The target, a radical SAM protein from Bacillales: MNHSCFVYDERLDIHVPLLERPFEEYALEERLSMIEVWEDIRGRIPSKVMVLERAIERMLREMNEESDFERSCRINGEIAELASRINDLHIWYRTTQDESSVKGHM

The starting nanobody: EVQLVESGGGLVQPGGSLTLSCAASGFTFSTQLMAWYRQAPGKKRELVAYIYGNGNAAYMKSVKGRFTISRDNAKNSVYLQMNSLRAEDTAVYYCAASQMGFLFDYWGQGTLVTVSS

Computed backbone of the complex, before any changes:
């Protein structure tokens, strides 16, 4: 069952946990389910990062061979965008939640 | 101490525009995921939009194309530009920040937006 607190992030192509209220206010069964769902999503992040890394490698080769200044700048901008996605995926990958950590955030 | 202070709410006619602001203090703003939520009377609080430290933003479908979230890391501020307002956008709007993890730890007091003719 999909939780309403998981929001699809189109740019990163993952669902992310954006809670409507403090985690401790959810029922125990809901909290455990949210953790389980999140860990499943989080576990797929490394594969998404690898796809983006390969895309950046291709674009670096294209940029290295490009002689037109405006096109080279466009490719560089696209690489920067992919790199920003990787950074944000790593931020989410490091994000974990359990019952004890919720109280430490307040 | 962490503080989030919203401003810019008010009464506006359908089709009108408003800009909400949220001033943040007491934490390192530039790296934090920031969000706007809203709560209409008798309803659950709902996400409107969120923004990463680098400026990348995402929106709920109901506001996409009409609202723009932005941030100014030099001023420790996040903004919500609301265009083409509808009666259904009437709500108290809250600024939220996360220090650690996926839970939003800090919330502002809210600013009321009323869309009415």
């Amino acid at each position: 069952m999909n939780h309403s607190c998981f929001v699809y992030d189109e740019r990163l192509d993952i669902h992310v946990p954006l809670l409507e209220r403090p985690f401790e206010e959810y029922a125990l069964e809901e909290r455990l389910s949210m953790i389980e769902v999140w860990e499943d999503i989080r576990g797929r992040i490394p594969s998404k990062v690898m796809v983006l890394e390969r895309a950046i490698e291709r674009m670096l080769r294209e940029m290295n061979e490009e002689s037109d200044f405006e096109r080279s700048c466009r490719i560089n901008g696209e690489i920067a965008e992919l790199a920003s996605r990787i950074n944000d995926l790593h931020i989410w990958y490091r994000t974990t939640q359990d019952e004890s950590s919720v109280k430490g955030h307040m | 101490e962490v503080q989030l202070v919203e401003s810019g709410g008010g009464l506006v006619q359908p089709g009108g525009s408003l800009t909400l602001s949220c001033a943040a203090s007491g934490f390192t703003f530039s790296t934090q995921l920031m969000a706007w939520y809203r709560q209409a009377p008798g309803k659950k609080r709902e996400l409107v939009a969120y923004i990463y430290g680098n400026g990348n933003a995402a929106y709920m479908k109901s506001v996409k194309g009409r609202f723009t979230i932005s941030r100014d890391n030099a001023k420790n501020s996040v903004y919500l530009q609301m265009n083409s307002l509808r009666a259904e956008d009437t709500a108290v709007y809250y600024c939220a920040a996360s220090q650690m993890g996926f839970l939003f730890d800090y919330w502002g007091q809210g600013t009321l937006v009323t869309v009415s003719s």

The site combined a stretch of target strand and loop, including V7, D9 and P17 to L19, with helices carrying F23, W38, D88 and W92. The nanobody's CDR2 hydrogen-bonded to target D9 and W92, its framework residues Y37 and L47 met target L19 and L18, and CDR3 lay against the nonpolar surface around target F23 and W38. Numbering is sequential along each chain, with no antibody scheme. Every structure, gain, loss and neutral result here was computed, not measured.

The first candidate put Y50H, Y52K and Y106H into the starting design. Binder Y50 had hydrogen-bonded to target D9 and rested on L18, while binder Y52 had bonded to target D9 and W92 and lain against D88 and W92. Y106 had no regular partner. The candidate ranked lower, with no reliable binding pose. Losing the CDR2 tyrosines was the likely cause, though the mutations could not be separated.

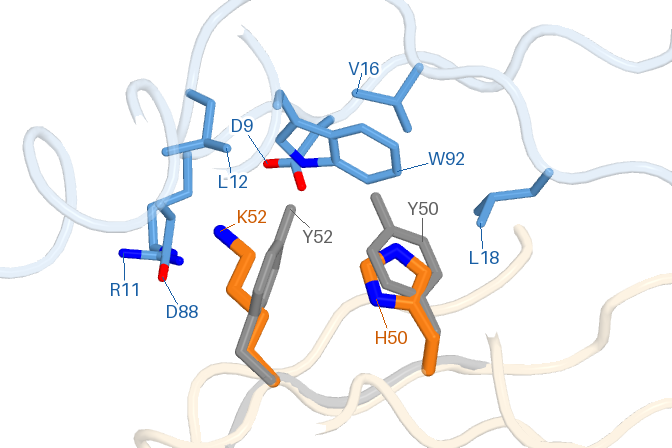
Y52K and Y50H laid onto the earlier pose near target D9, L18, D88 and W92, with old side chains gray, new ones orange and target residues blue. These views use one predicted model apiece and draw its polar contacts as dashes; only those that persist from model to model count as bonds in the text.

Y50F, G101E and D105R came next. Besides the Y50 bond to target D9, this involved G101, which grazed target T95 and T96, and binder D105, which sat against target H105. Predicted binding was reduced, and the nanobody could not be placed with confidence. Phenylalanine lacks the hydrogen-bonding hydroxyl, but either charge change could also have contributed.

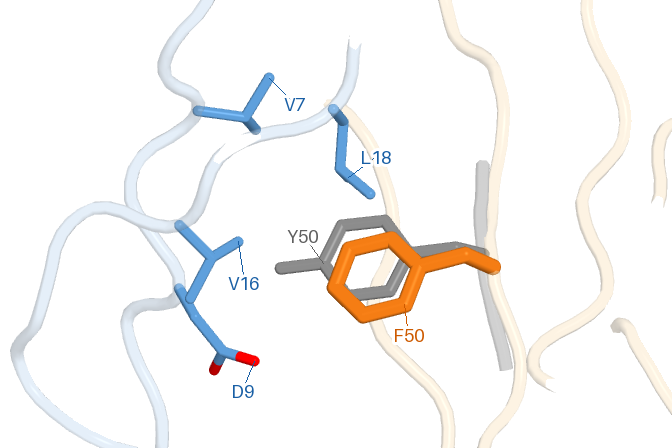
Y50F beside target V7, D9, V16 and L18.

Another candidate combined Y50L with N54K and D105N. N54 had only brushed target S84 and D88, while the other two had contacted target D9, L18 and H105. It came out behind in the prediction, its pose uncertain. Leucine might preserve some nonpolar packing but cannot hydrogen-bond to an aspartate, which is one possible explanation.

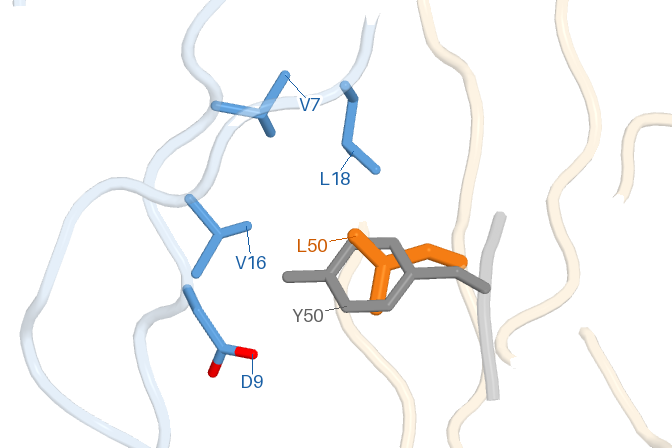
Y50L with target V7, D9, V16 and L18.

L33Y, N56D and D105A replaced residues that had leaned on target W92, R11 and H105, respectively. Together they were predicted to destabilize the complex. No dependable pose emerged, so crowding of target W92 by the larger tyrosine remained a guess, as did any effect of the altered charges.

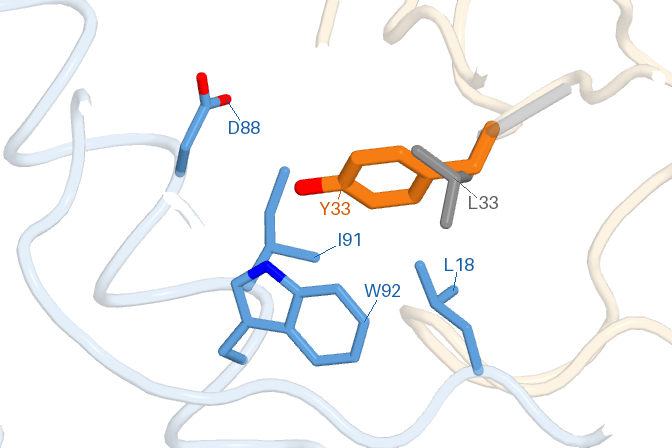
L33Y laid onto the earlier pose, near target L18, I91 and W92.

N56E alone changed the CDR2 asparagine that lay against target R11. It was predicted to weaken binding and gave no trustworthy pose. An acid beside an arginine sounds attractive, but target E81 and D88 were also nearby, and their repulsion may have outweighed any pairing.

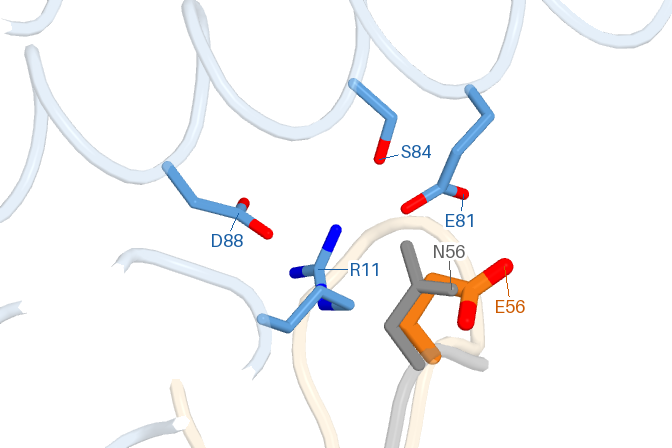
N56E among target R11, E81, S84 and D88.

Y52H exchanged the tyrosine that bridged target D9 and W92. This candidate ranked lower, and its binding geometry was unresolved. Histidine is aromatic and can hydrogen-bond, but it is shorter and probably could not reach the partners of the tyrosine hydroxyl.

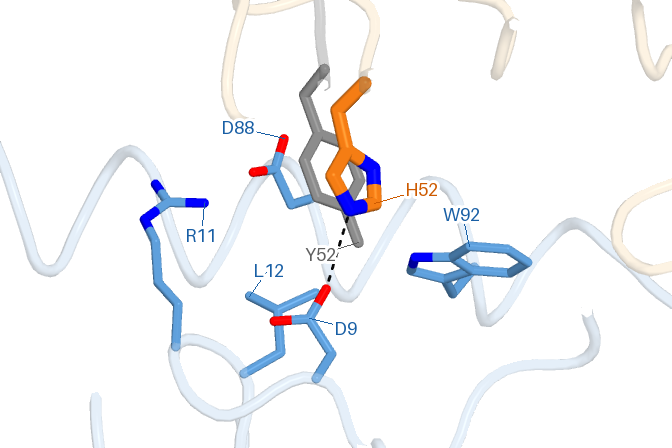
Y52H near target D9, L12, D88 and W92.

With Y50R, arginine took the place of the ring touching target D9 and L18. Predicted binding was reduced, without a convincing pose. A salt bridge to the aspartate was conceivable, but a flexible, charged chain was presumably a poor substitute for a rigid ring over leucine.

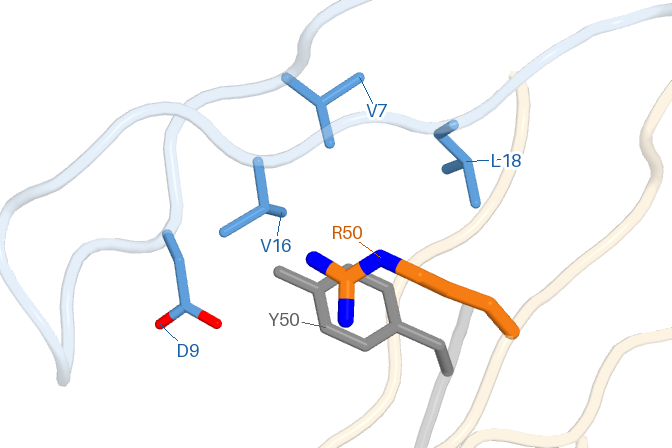
Y50R alongside target V7, D9, V16 and L18.

Y50K was tried with M100L and D105N. M100 had no consistent contact, whereas Y50 had engaged target D9 and L18, and binder D105 had met target H105. The combination came out behind in the prediction, and no contacts could be assigned reliably. Losing Y50 seemed the likeliest cause, although its companions could not be cleared.

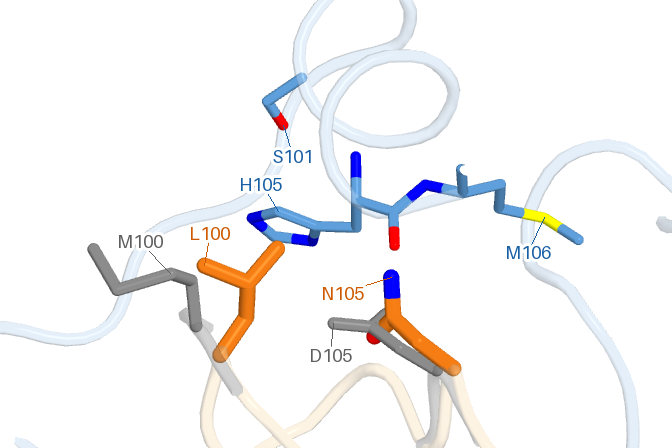
M100L and D105N laid onto the earlier pose, near target S101, H105 and M106.

Y52F, G101Y and F102S altered two loops at once. Y52 had bonded to target D9 and W92, G101 had skimmed target T95 and T96, and F102 had nestled against target P17, L19, W38 and Q97. The set was predicted to destabilize the complex and left the pose in doubt. The missing hydroxyl, the added bulk and the lost CDR3 ring were all possible contributors.

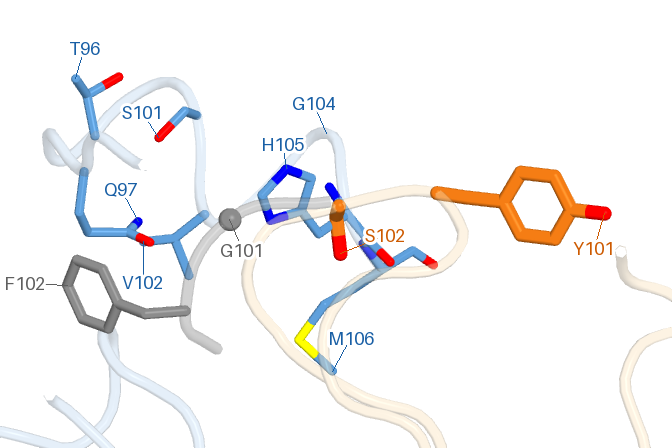
F102S and G101Y laid onto the earlier pose, near target T96, Q97 and H105.

G101L added a side chain where glycine had lightly touched target T95 and T96. Predicted binding was essentially unchanged. The leucine only grazed target T95, suggesting that there was room here but little to grip.

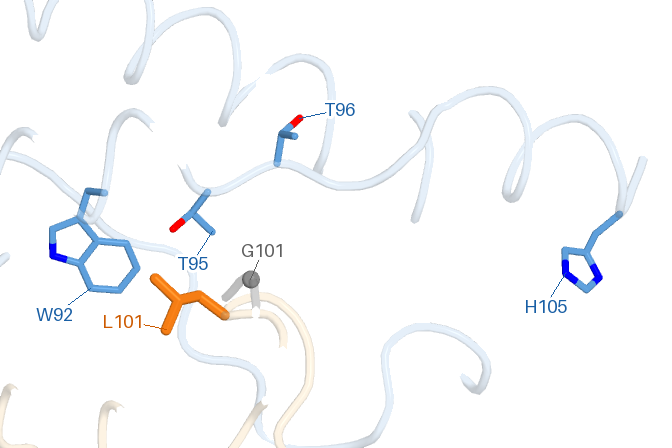
G101L with target W92, T95, T96 and H105.

Y50N put a small amide in place of the tyrosine contacting target D9 and L18. It ranked lower, and no firm pose was found. Asparagine can donate a hydrogen bond, but probably lacked both the reach and the nonpolar surface of tyrosine.

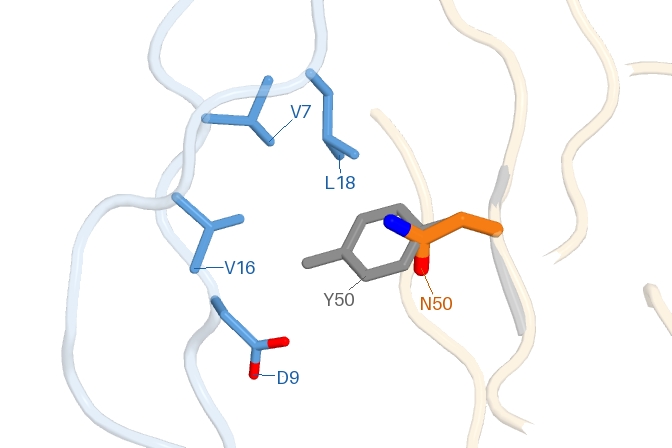
Y50N laid onto the earlier pose, beside target D9 and L18.

G101I returned to the glycine near target T95 and T96. The candidate ranked about level with the starting design, which was still the running best. Isoleucine found no lasting contact, so its extra carbon apparently added nothing to the interface.

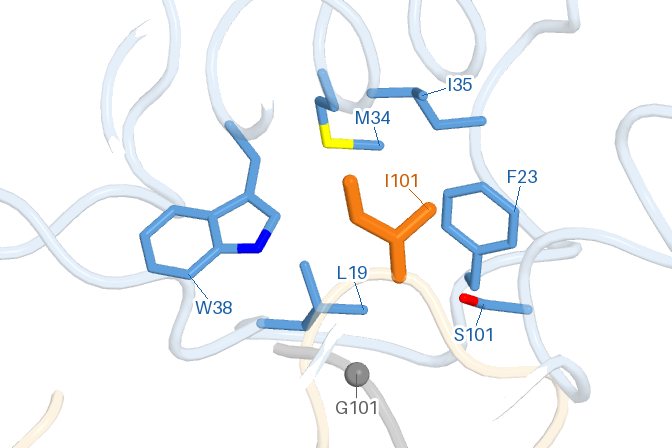
G101I, with the old binder laid onto the new pose and target L19, F23, M34, I35 and W38 drawn.

S98I changed a CDR3 serine that had made no consistent contact with the target. Predicted binding was greatly improved, and this became the running best. I98 packed against target L18, while binder F104 gave up its contact with that residue. A branched hydrocarbon probably covered the leucine much better than a small hydroxyl could, completing a nonpolar cluster with binder L47 and Y50.

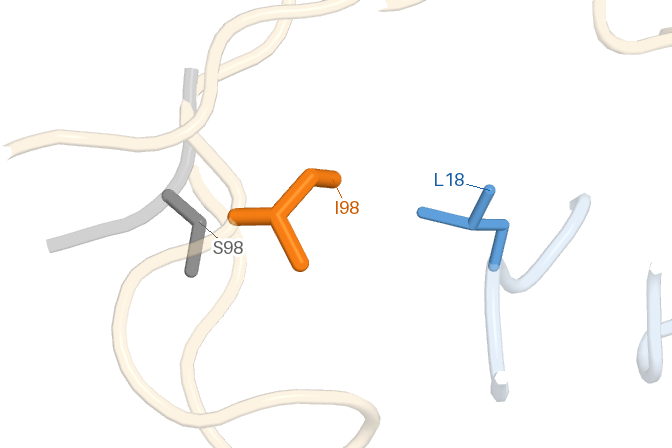
S98I next to target L18.

On top of S98I, T31I altered a CDR1 residue with no regular target partner. It made no appreciable difference to the prediction and was not kept. The isoleucine also stayed clear of the target, which presumably left its hydrophobic surface nothing to bury against.

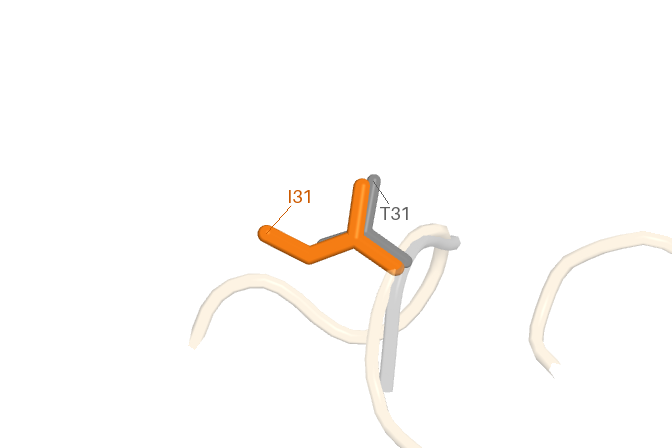
T31I, with no target residue close enough to draw.

F102Y added a hydroxyl to a ring that, in the running best, contacted target P17, L19, F23, I35, W38 and Q97. It was predicted to weaken binding. The pose shifted, leaving Y102 just brushing target T96. Binder M100 picked up target P17 and W38, and binder W107 reached target P22, but binder M60 and L103 lost target V7 and Q97, respectively. The largely nonpolar pocket probably did not accommodate the hydroxyl.

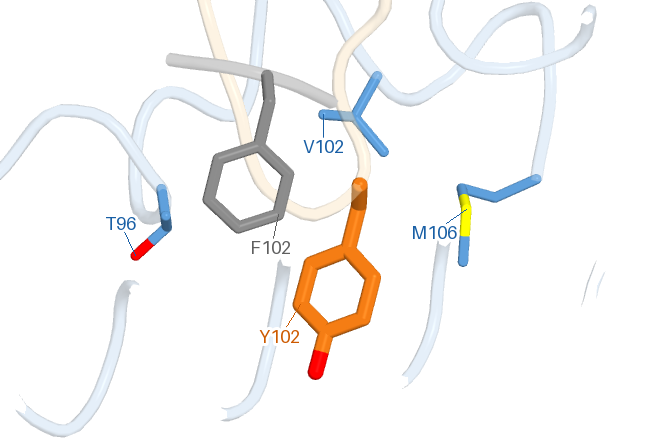
F102Y, with the old binder laid onto the new pose, near target T96, V102 and M106.

N54G, F102T and Y106R were then made together on the S98I design. There, N54 hydrogen-bonded to target D88, F102 filled the pocket around target W38, and Y106 had no stable contact. The candidate came out ahead in the prediction, and all three mutations were carried forward. In a shifted pose, G54 and R106 had no steady partners, T102 only skimmed target T95 to Q97, and binder L103 gained target P17. These contacts did not readily explain the gain. The loops may have settled more comfortably, but no single mutation could be credited.

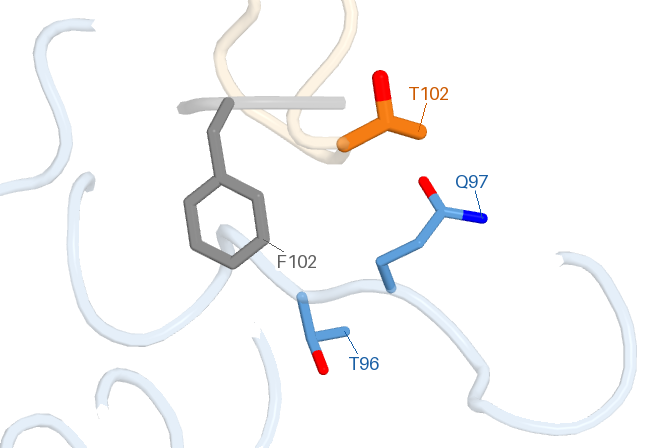
F102T, with the old binder laid onto the new pose, near target T96 and Q97.

D105S replaced a binder aspartate that by now made only glancing contact with target L19. It was predicted to strengthen binding and became the running best. Serine itself merely brushed target R21 and P22, but binder M100 now met target W92, binder L103 reached target M34, and the G101 backbone hydrogen-bonded to target W38. The benefit therefore looked indirect, with a smaller, neutral residue perhaps letting CDR3 seat more closely.

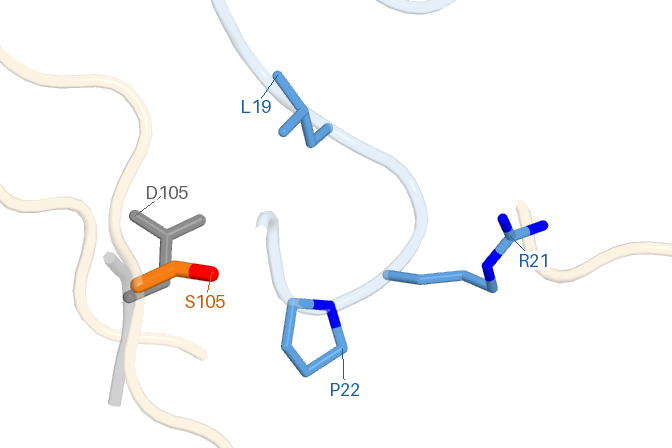
D105S beside target L19, R21 and P22.

N56E, L103W and F104I were applied to that design. N56 had rested on target R11, L103 on target P17, L19, F23, M34, I35 and W38, and F104 on target F23. The candidate ranked lower. E56 and W103 kept their predecessors' partners, but I104 had none, binder I98 lost target L18, and the backbone bond to target W38 disappeared. The bulky tryptophan may have displaced the loop, though the lost F104 ring could also have mattered, and N56E had already ranked lower alone.

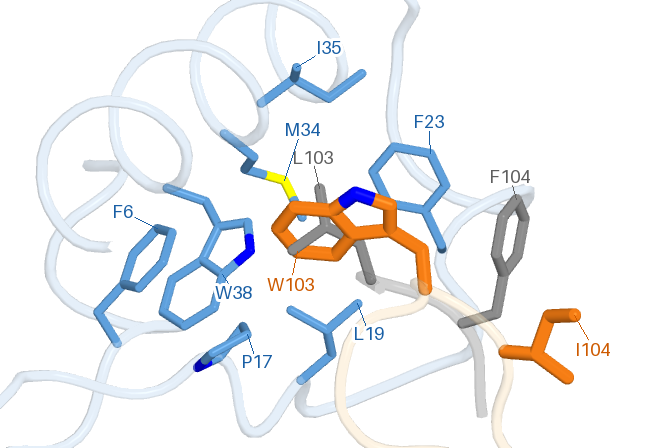
L103W and F104I with target P17, L19, F23, M34, I35 and W38.

The best design overall carried N54G, S98I, F102T, D105S and Y106R, and ranked far higher than the start, with a confidently predicted interface: EVQLVESGGGLVQPGGSLTLSCAASGFTFSTQLMAWYRQAPGKKRELVAYIYGGGNAAYMKSVKGRFTISRDNAKNSVYLQMNSLRAEDTAVYYCAAIQMGTLFSRWGQGTLVTVSS

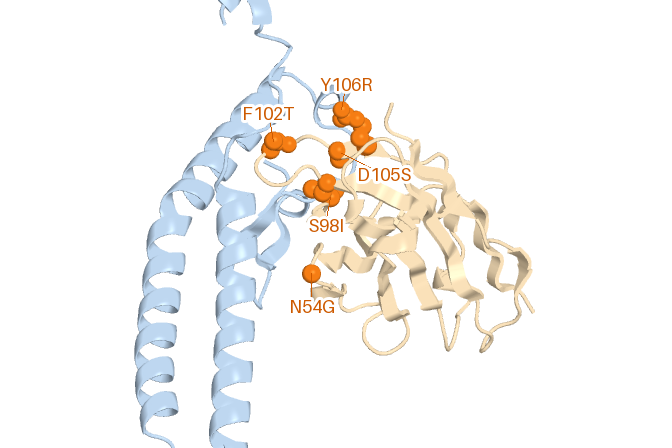
The whole final complex, with the target pale blue, the binder pale orange and side chains that differ from the start as orange spheres.

For this target, the predictions favored tyrosines at binder positions 50 and 52, combining ring packing with hydrogen bonds to target D9 and, from Y52, to target W92. They also favored nonpolar cover for target L18, where isoleucine at binder position 98 gave the one large gain. In the best design, binder L103 occupied the hydrophobic patch around target F23, M34, I35 and W38, supported by F104 and the G101 backbone, while binder L33 and M100 lay against target W92. Small, neutral serine was preferred to aspartate at binder position 105.

The framework contributed too, although these positions were never varied. Y37 bonded to the backbone of target L18 and L19, L47 covered target V7 and L18, K44 formed a salt bridge with target E20, and W107 lay along target E20 to P22.

The predictions argued against replacing either CDR2 tyrosine, putting an acid at binder position 56, or using tyrosine at 102, although threonine there was accepted as part of a combination. Tryptophan at 103 and isoleucine at 104 were suspect but never tested alone. Extra hydrophobic bulk at 31 or 101 brought no predicted benefit, so such side chains are best placed where a nonpolar target residue is within reach.